# Mutations in a minibinder directed at a Paenibacillus DUF4352 protein

The starting design was a 66-residue minibinder modeled against a DUF4352 domain-containing protein from an unclassified Paenibacillus. All structures and binding effects described here came from computation, and none was measured in a laboratory.

Target sequence: MITEVGQTITTKNFKLTVESLDKPKGNDYVKPSEGNEFVEIGIILENISSKDYMVSSMLMFNAYQDSFSINEDLMAHTLDSQVGTMDGALAAGKKIRGKLAYQLPKDWKELEINTDFTVLSFSSDGEIKIVLQNK

Starting binder: DDPGLTPIDKFLIDLVIEALKPRLKILGPKNRYILMARIHQQVGEQTGNPKVVEKAKEYLRKAAEV

Here is the predicted structure of the unmutated complex.
Amino acid sequence: MITEVGQTITTKNFKLTVESLDKPKGNDYVKPSEGNEFVEIGIILENISSKDYMVSSMLMFNAYQDSFSINEDLMAHTLDSQVGTMDGALAAGKKIRGKLAYQLPKDWKELEINTDFTVLSFSSDGEIKIVLQNK
Amino acid sequence: DDPGLTPIDKFLIDLVIEALKPRLKILGPKNRYILMARIHQQVGEQTGNPKVVEKAKEYLRKAAEV
């Protein structure tokens, strides 16, 4: 389980690092609703196996805000054209870097992101829990 | 091309689609329709345009048919 930014967890076939947590302000067109904030989580996923995979962020990551199931905020992905998504080929020995983006109430306590490797490998890698606290 | 979409609705939809293009590219047809539905839902809620939200429902119906 990852509980802090900068931590890495290693499974049989993957290494996952939570690289960052950022709270971008937005712009005139894309901004959080009153009382909310954007939260972006930077992730590095490394394939330490000899097999190739295709990573889909929509299928792989399941998020919860204070135990309530949430979806990503899709408009927040427009805020930085250099920010990639966690989507694409992940060849043996290679890495993919991207961000997950959410809109949360400013008083949120806990963001949980479950990474489900079974959608990639049908394997014993299972799930990794990322559980981050606000502030 | 859809009646009821304003220029700002279309601009925001296109902007989100471009940001999520790698995600859309690797999805199968059912999940691509679901993601298109989510995009239209969020834009329609942002701009307050119920016709954009109706388009989201059309994409969900297409997803159910796959």

The binder met the target with two helices and the loop between them. Its first helix lay along the target's helical residues Leu74, Met75, His77 and Thr78 and reached strand residues Met54, Ser56 and Asp87. The loop and second helix covered target Met58, and that helix continued past Leu74 and Met75 to Tyr29. Each candidate was compared with its parent, the best design up to that point.

## L20N

Binder Leu20, in the first helix, packed against target Leu74 and His77. L20N gave a predicted gain in affinity and was carried forward. Asn20 still touched Leu74 and hydrogen-bonded to its backbone, a polar interaction unavailable to a leucine side chain and the likely source of the gain.

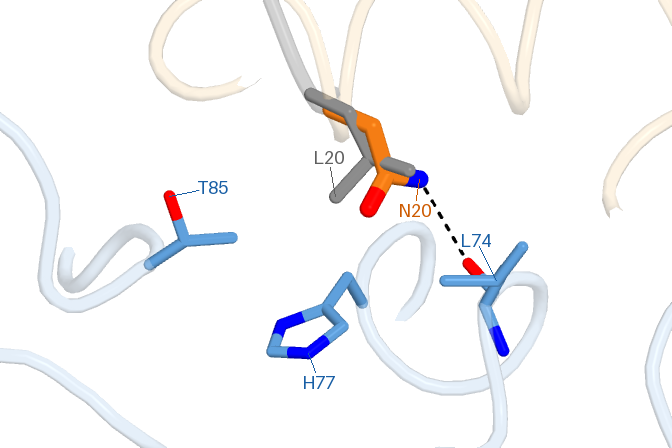
L20N near target Leu74, His77 and Thr85, with the old side chain gray, the new one orange and target residues blue. Only one of the repeated predictions is pictured each time, with dashes for its possible hydrogen bonds; the text goes by what most predictions agree on, which may be fewer bonds.

## L27K

Binder Leu27, in the loop, rested on target Met58. The binder carrying L27K was predicted to underperform the parent. Lys27 kept that contact and hydrogen-bonded to target Ser56, but binder Asn31 and Ile34 left Met58. A charged group may have been poorly suited to this nonpolar patch.

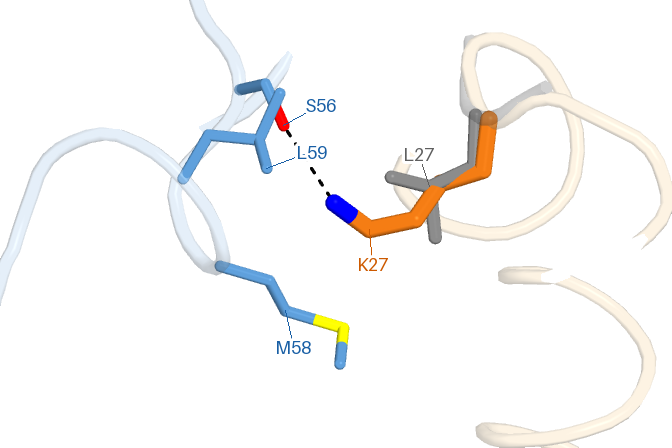
L27K with target Ser56, Met58 and Leu59.

## L15Q

Binder Leu15, in the first helix, lay against target Thr78. The L15Q variant was predicted to engage the target as strongly as the parent, which was retained. Gln15 only grazed Thr78, suggesting that the original contact contributed little.

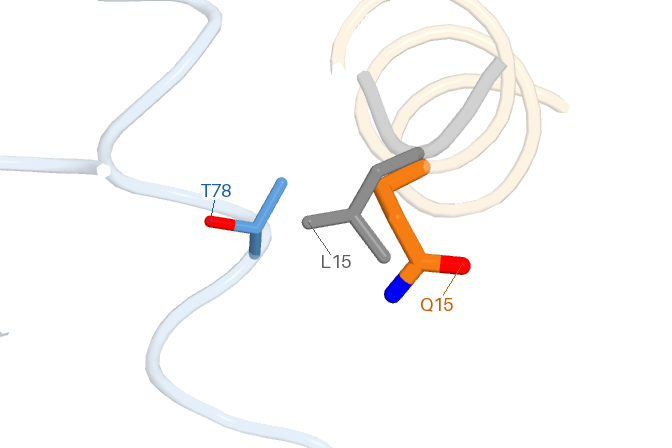
L15Q beside target Thr78.

## I26Y

Binder Ile26 ended the first helix, over target Met54, Ser56 and Asp87. I26Y left the computed stability of the complex essentially unchanged and was not kept. Tyr26 traded Ser56 for target Gly88, and binder Arg23 lost its salt bridge to Asp87. The strand surface apparently accommodated a ring without rewarding it.

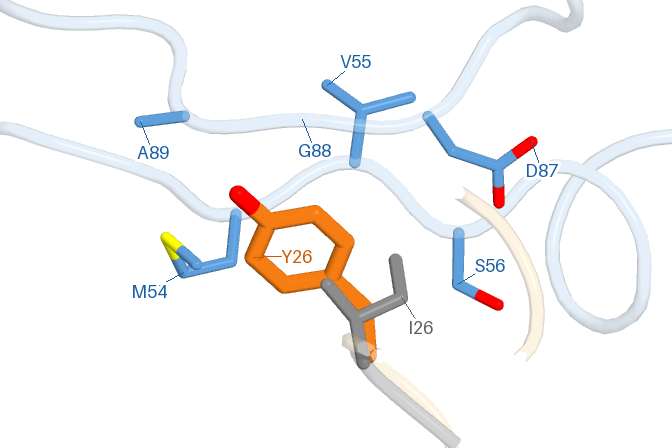
I26Y over target Met54, Ser56, Asp87 and Gly88.

## L15E, N31S and Q42S

Binder Leu15 touched target Thr78, and Asn31 touched target Met58. Binder Gln42, in the second helix, hydrogen-bonded to target Asp73 and the Leu74 backbone while packing on Met75. When L15E, N31S and Q42S were modeled together, the complex was destabilized. Glu15 scarcely reached Thr78, Ser31 had no stable contact, and Ser42 kept only the Met75 packing. The lost hydrogen bonds were a plausible cause, although no mutation was isolated.

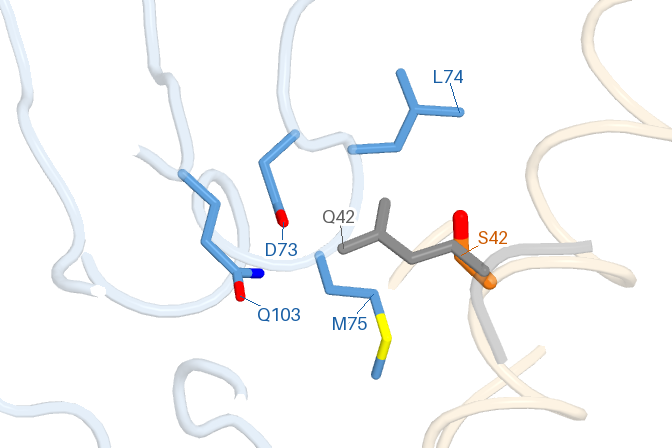
Q42S with target Asp73, Leu74 and Met75.

## Q42W

Here binder Gln42, with its bonds to target Asp73 and Leu74, was replaced alone. Q42W brought a large loss in predicted affinity. Trp42 packed on target Met75 but made neither hydrogen bond, and binder Val43 and Gln46 lost contact with Met75. The bulky ring probably displaced its neighbors as well as removing polar contacts.

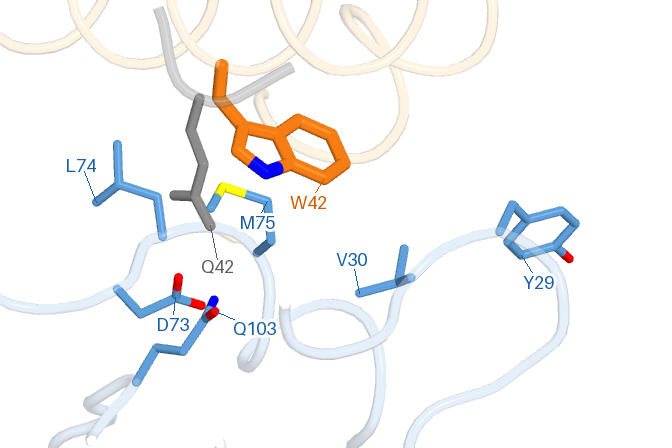
Q42W near target Tyr29, Asp73, Leu74 and Met75.

## I8V

Binder Ile8, early in the first helix, only brushed target Tyr29. The binder with I8V matched the parent in predicted binding and was set aside. Val8 made no persistent contact, consistent with a peripheral position that had little to lose.

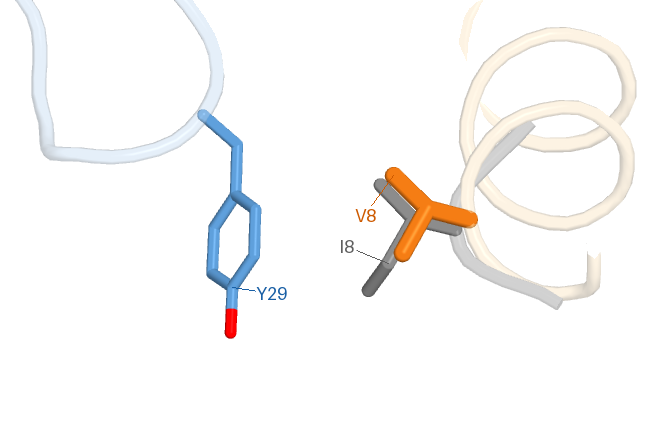
I8V beside target Tyr29.

## I26V

Binder Ile26 covered target Met54, Ser56 and Asp87. The I26V variant was expected to bind about as strongly as the parent, which remained in place. Val26 reached the same residues, so isoleucine's extra methyl group appeared dispensable.

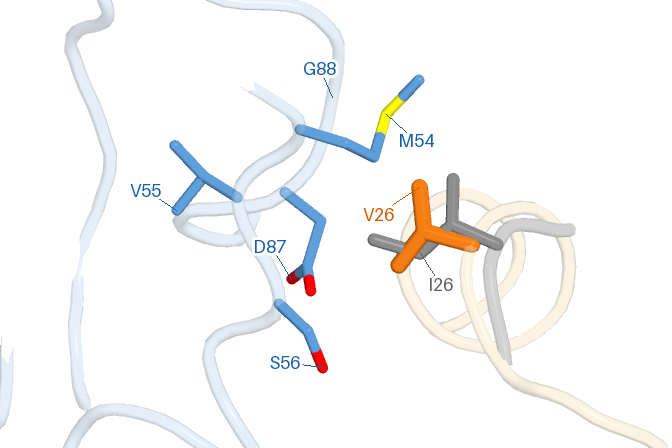
I26V over target Met54, Ser56 and Asp87.

## I34Q

Binder Ile34, in the second helix, packed against target Met58. I34Q had no appreciable effect on the modeled stability of the complex and was not adopted. Gln34 made no lasting contact. Binder Leu27 and Asn31 also left Met58, but Arg23 and Leu35 moved onto it, perhaps compensating.

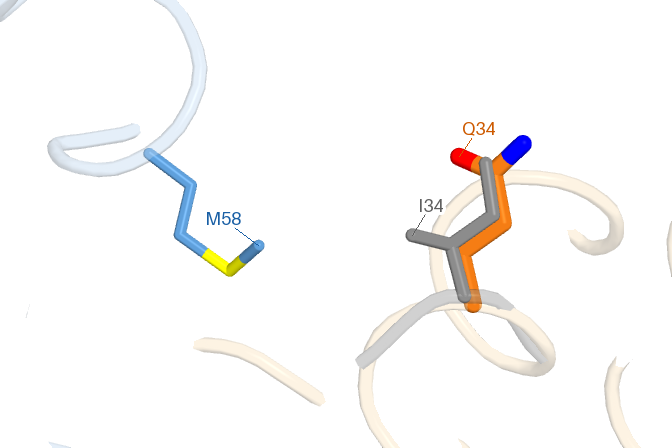
I34Q beside target Met58.

## L35W

Binder Leu35, also in the second helix, sat against target Leu74. When L35W was modeled, the complex was greatly destabilized. Trp35 touched both Leu74 and Met58, while binder Ile34 left Met58 and Arg23 lost its hydrogen bond to target His77. I34Q had tolerated similar losses, so the contacts alone did not explain the result; the ring may have been too large for this site.

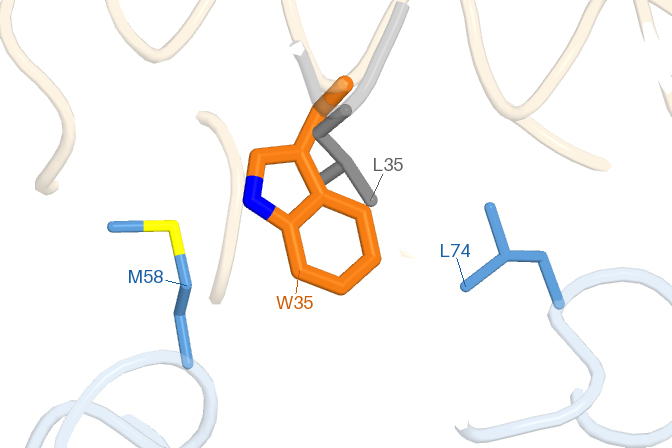
L35W with target Met58 and Leu74.

## I39S

Binder Ile39, one helical turn further on, also contacted target Leu74. I39S gave roughly equal predicted affinity, and the parent stood. Ser39 made only marginal contact with Leu74, implying that a large nonpolar side chain was not required here.

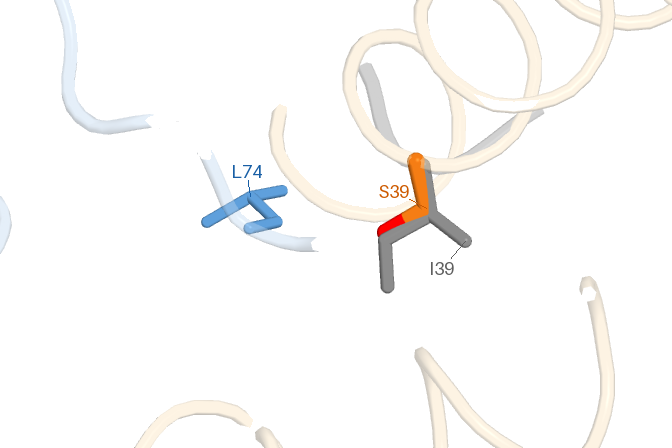
I39S beside target Leu74.

## N20Y

Binder Asn20 packed on target Leu74 and hydrogen-bonded to its backbone. The binder carrying N20Y fell behind the parent in predicted binding. Tyr20 hydrogen-bonded to target Glu72 and His77 and packed more widely, reaching Thr85, but lacked the backbone bond. Binder Arg23 also lost its hold on His77 and Thr85. As with leucine, extra bulk seemed a poor substitute for a short amide bonded to the backbone.

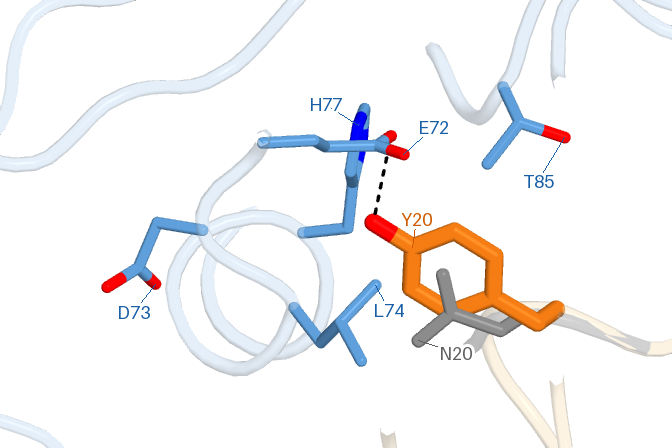
N20Y among target Glu72, Leu74, His77 and Thr85.

## Q42M

Binder Gln42 joined hydrogen bonds at target Asp73 and Leu74 with packing on Met75. The Q42M variant was predicted to engage the target less strongly than the parent. Met42 packed against all of these residues but formed no hydrogen bonds. Because methionine resembles glutamine in size, the loss pointed to the amide itself.

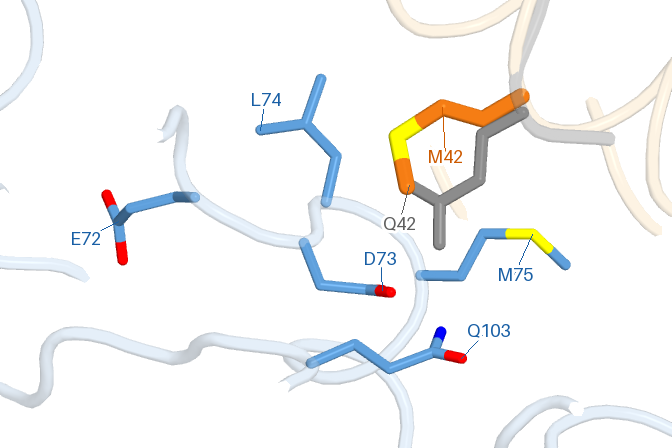
Q42M with target Asp73, Leu74 and Met75.

## A19K

Binder Ala19, in the first helix, faced target His77 and Thr78. A19K left the complex about as stable in the model and was not retained. Lys19 preserved both contacts and added a hydrogen bond to the backbone of target Asp80, whose benefit may have been offset by the cost of ordering a flexible side chain.

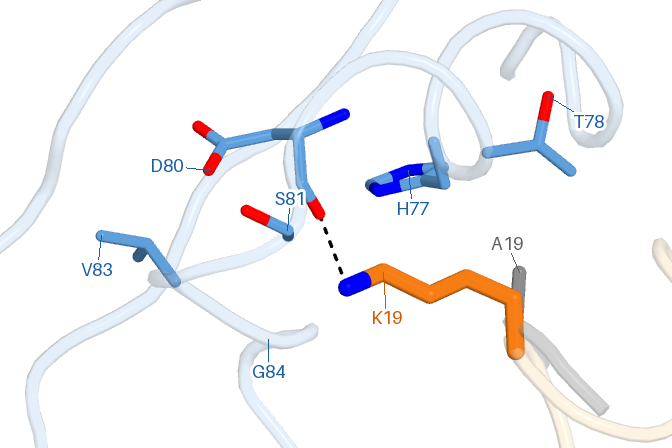
A19K near target His77, Thr78 and Asp80.

## Q46H

Binder Gln46, late in the second helix, packed on target Met75; its initial hydrogen bond to the target Tyr29 backbone was absent in the parent. When Q46H was modeled, the complex was stabilized, and this candidate, which retained L20N, became the parent. His46 kept the packing and restored the bond, while binder Phe11 gained contact with Tyr29. The more rigid ring may have positioned its polar group better.

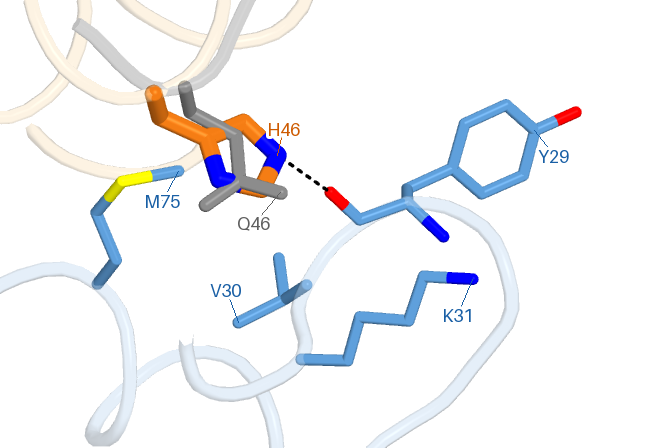
Q46H with target Tyr29, Val30, Lys31 and Met75.

## Q42E

In the new parent, binder Gln42 hydrogen-bonded to the backbone of target Glu72 and Leu74 and packed on Asp73 and Leu74. Q42E lowered the predicted affinity. Glu42 formed backbone hydrogen bonds at target Leu74 and Met75, but placed a negative charge close to Asp73. Repulsion was the likely penalty, suggesting that this position needed to be neutral as well as polar.

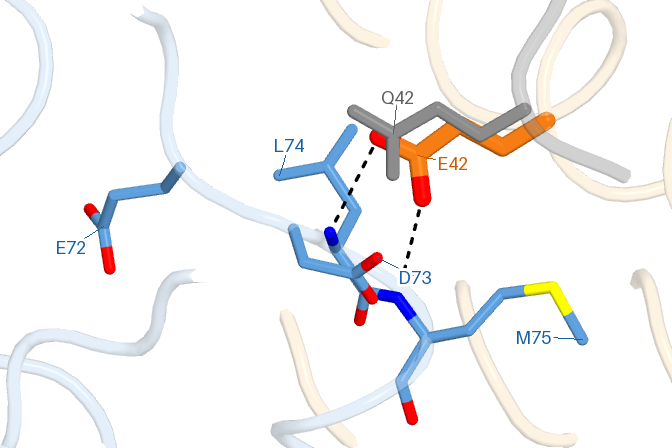
Q42E near target Glu72, Asp73, Leu74 and Met75.

## I26V with His46 present

Binder Ile26 still lay over target Met54, Ser56 and Asp87. The binder with I26V performed on a par with the parent in predicted binding and was not kept. Val26 again preserved these contacts. Binder Arg23 lost its salt bridge to Asp87, apparently at little cost, as with I26Y.

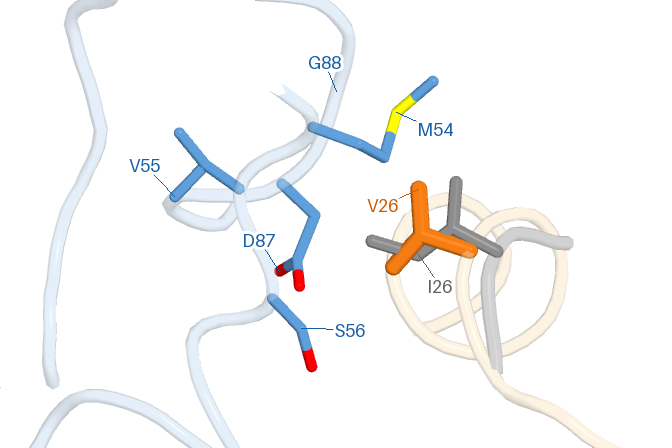
I26V with target Met54, Ser56, Asp87 and Gly88.

## L12F, V16I and I26L

In the binder's first helix, Leu12 skimmed target Tyr29, Val30 and Met75, Val16 packed on Leu74, Met75 and Thr78, and Ile26 covered Met54, Ser56 and Asp87. The variant combining L12F, V16I and I26L was predicted to bind far less strongly than the parent. Phe12 packed on Tyr29 and Met75, but Ile16 lost Thr78, Leu26 lost Ser56, and binder Asn20 no longer packed on Leu74. Added bulk at positions 12 and 16 may have shifted the helix, though the individual effects could not be separated.

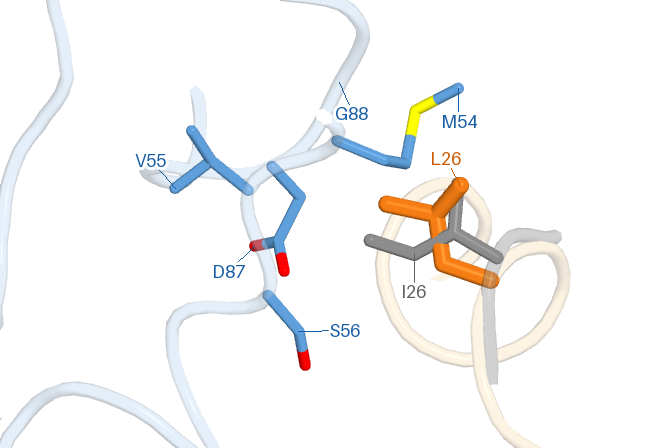
I26L over target Met54, Ser56 and Asp87.

## P22T, R23M and I39V

Binder Pro22 lightly touched target Thr85 and Asp87, and Ile39 lightly touched target Leu74. Binder Arg23 hydrogen-bonded to target Ser57 and His77, formed salt bridges with Glu72 and Asp87, and packed on Thr85 and Asp87. Together, P22T, R23M and I39V stabilized the modeled complex and were kept. Thr22 packed on Asp87, Met23 on Leu74, Thr85 and Asp87, and binder Asn20 gained contact with His77; Val39 remained marginal. Nonpolar packing may have outweighed charge pairs that were costly to strip of water, and removing proline may have eased the helix, but no single mutation could be credited.

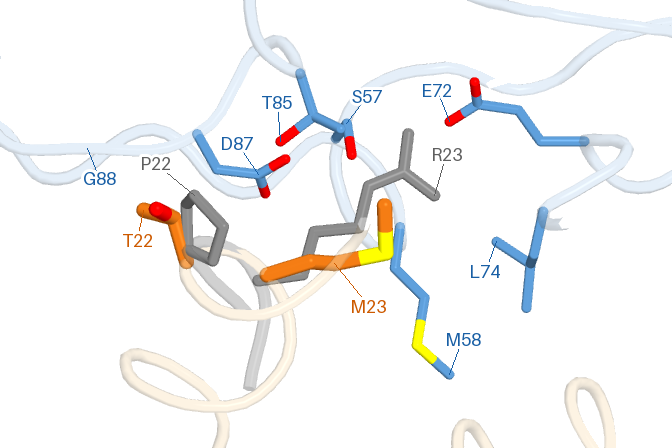
R23M and P22T near target Glu72, Leu74, Thr85 and Asp87.

## The final design and the target's preferences

The best design carried L20N, P22T, R23M, I39V and Q46H. Its predicted binding was far better than that of the start, and its interface was modeled with confidence.

Final binder: DDPGLTPIDKFLIDLVIEANKTMLKILGPKNRYILMARVHQQVGEHTGNPKVVEKAKEYLRKAAEV

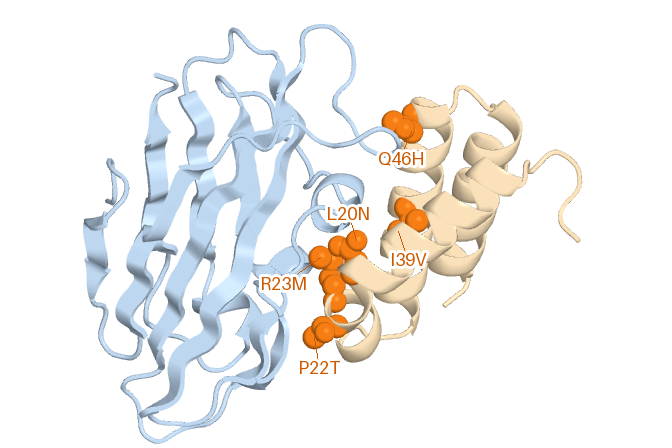
The final complex, with the target pale blue, the binder pale orange and side chains differing from the start as orange spheres.

The predictions favored nonpolar packing around target Leu74, Met75 and Met58, supplied by binder Val16, Met23, Leu27, Leu35 and Val43. Alongside it, they favored neutral polar side chains bonded to the target's backbone: Asn20 to Leu74, Gln42 to Glu72 and Leu74, and His46 to Tyr29. Every replacement tried for Gln42 weakened predicted binding. Salt bridges from binder position 23 were dispensable, at least with Thr22 and Val39 present, and positions 8, 15, 19, 26, 34 and 39 tolerated their single mutations.

The predictions disfavored large aromatic residues at binder positions 20, 35 and 42, lysine at 27, a negative charge beside target Asp73, and the combination of Phe12, Ile16 and Leu26. Overall, they favored moderately sized side chains that preserved the backbone hydrogen bonds over larger ones that merely touched more of the target.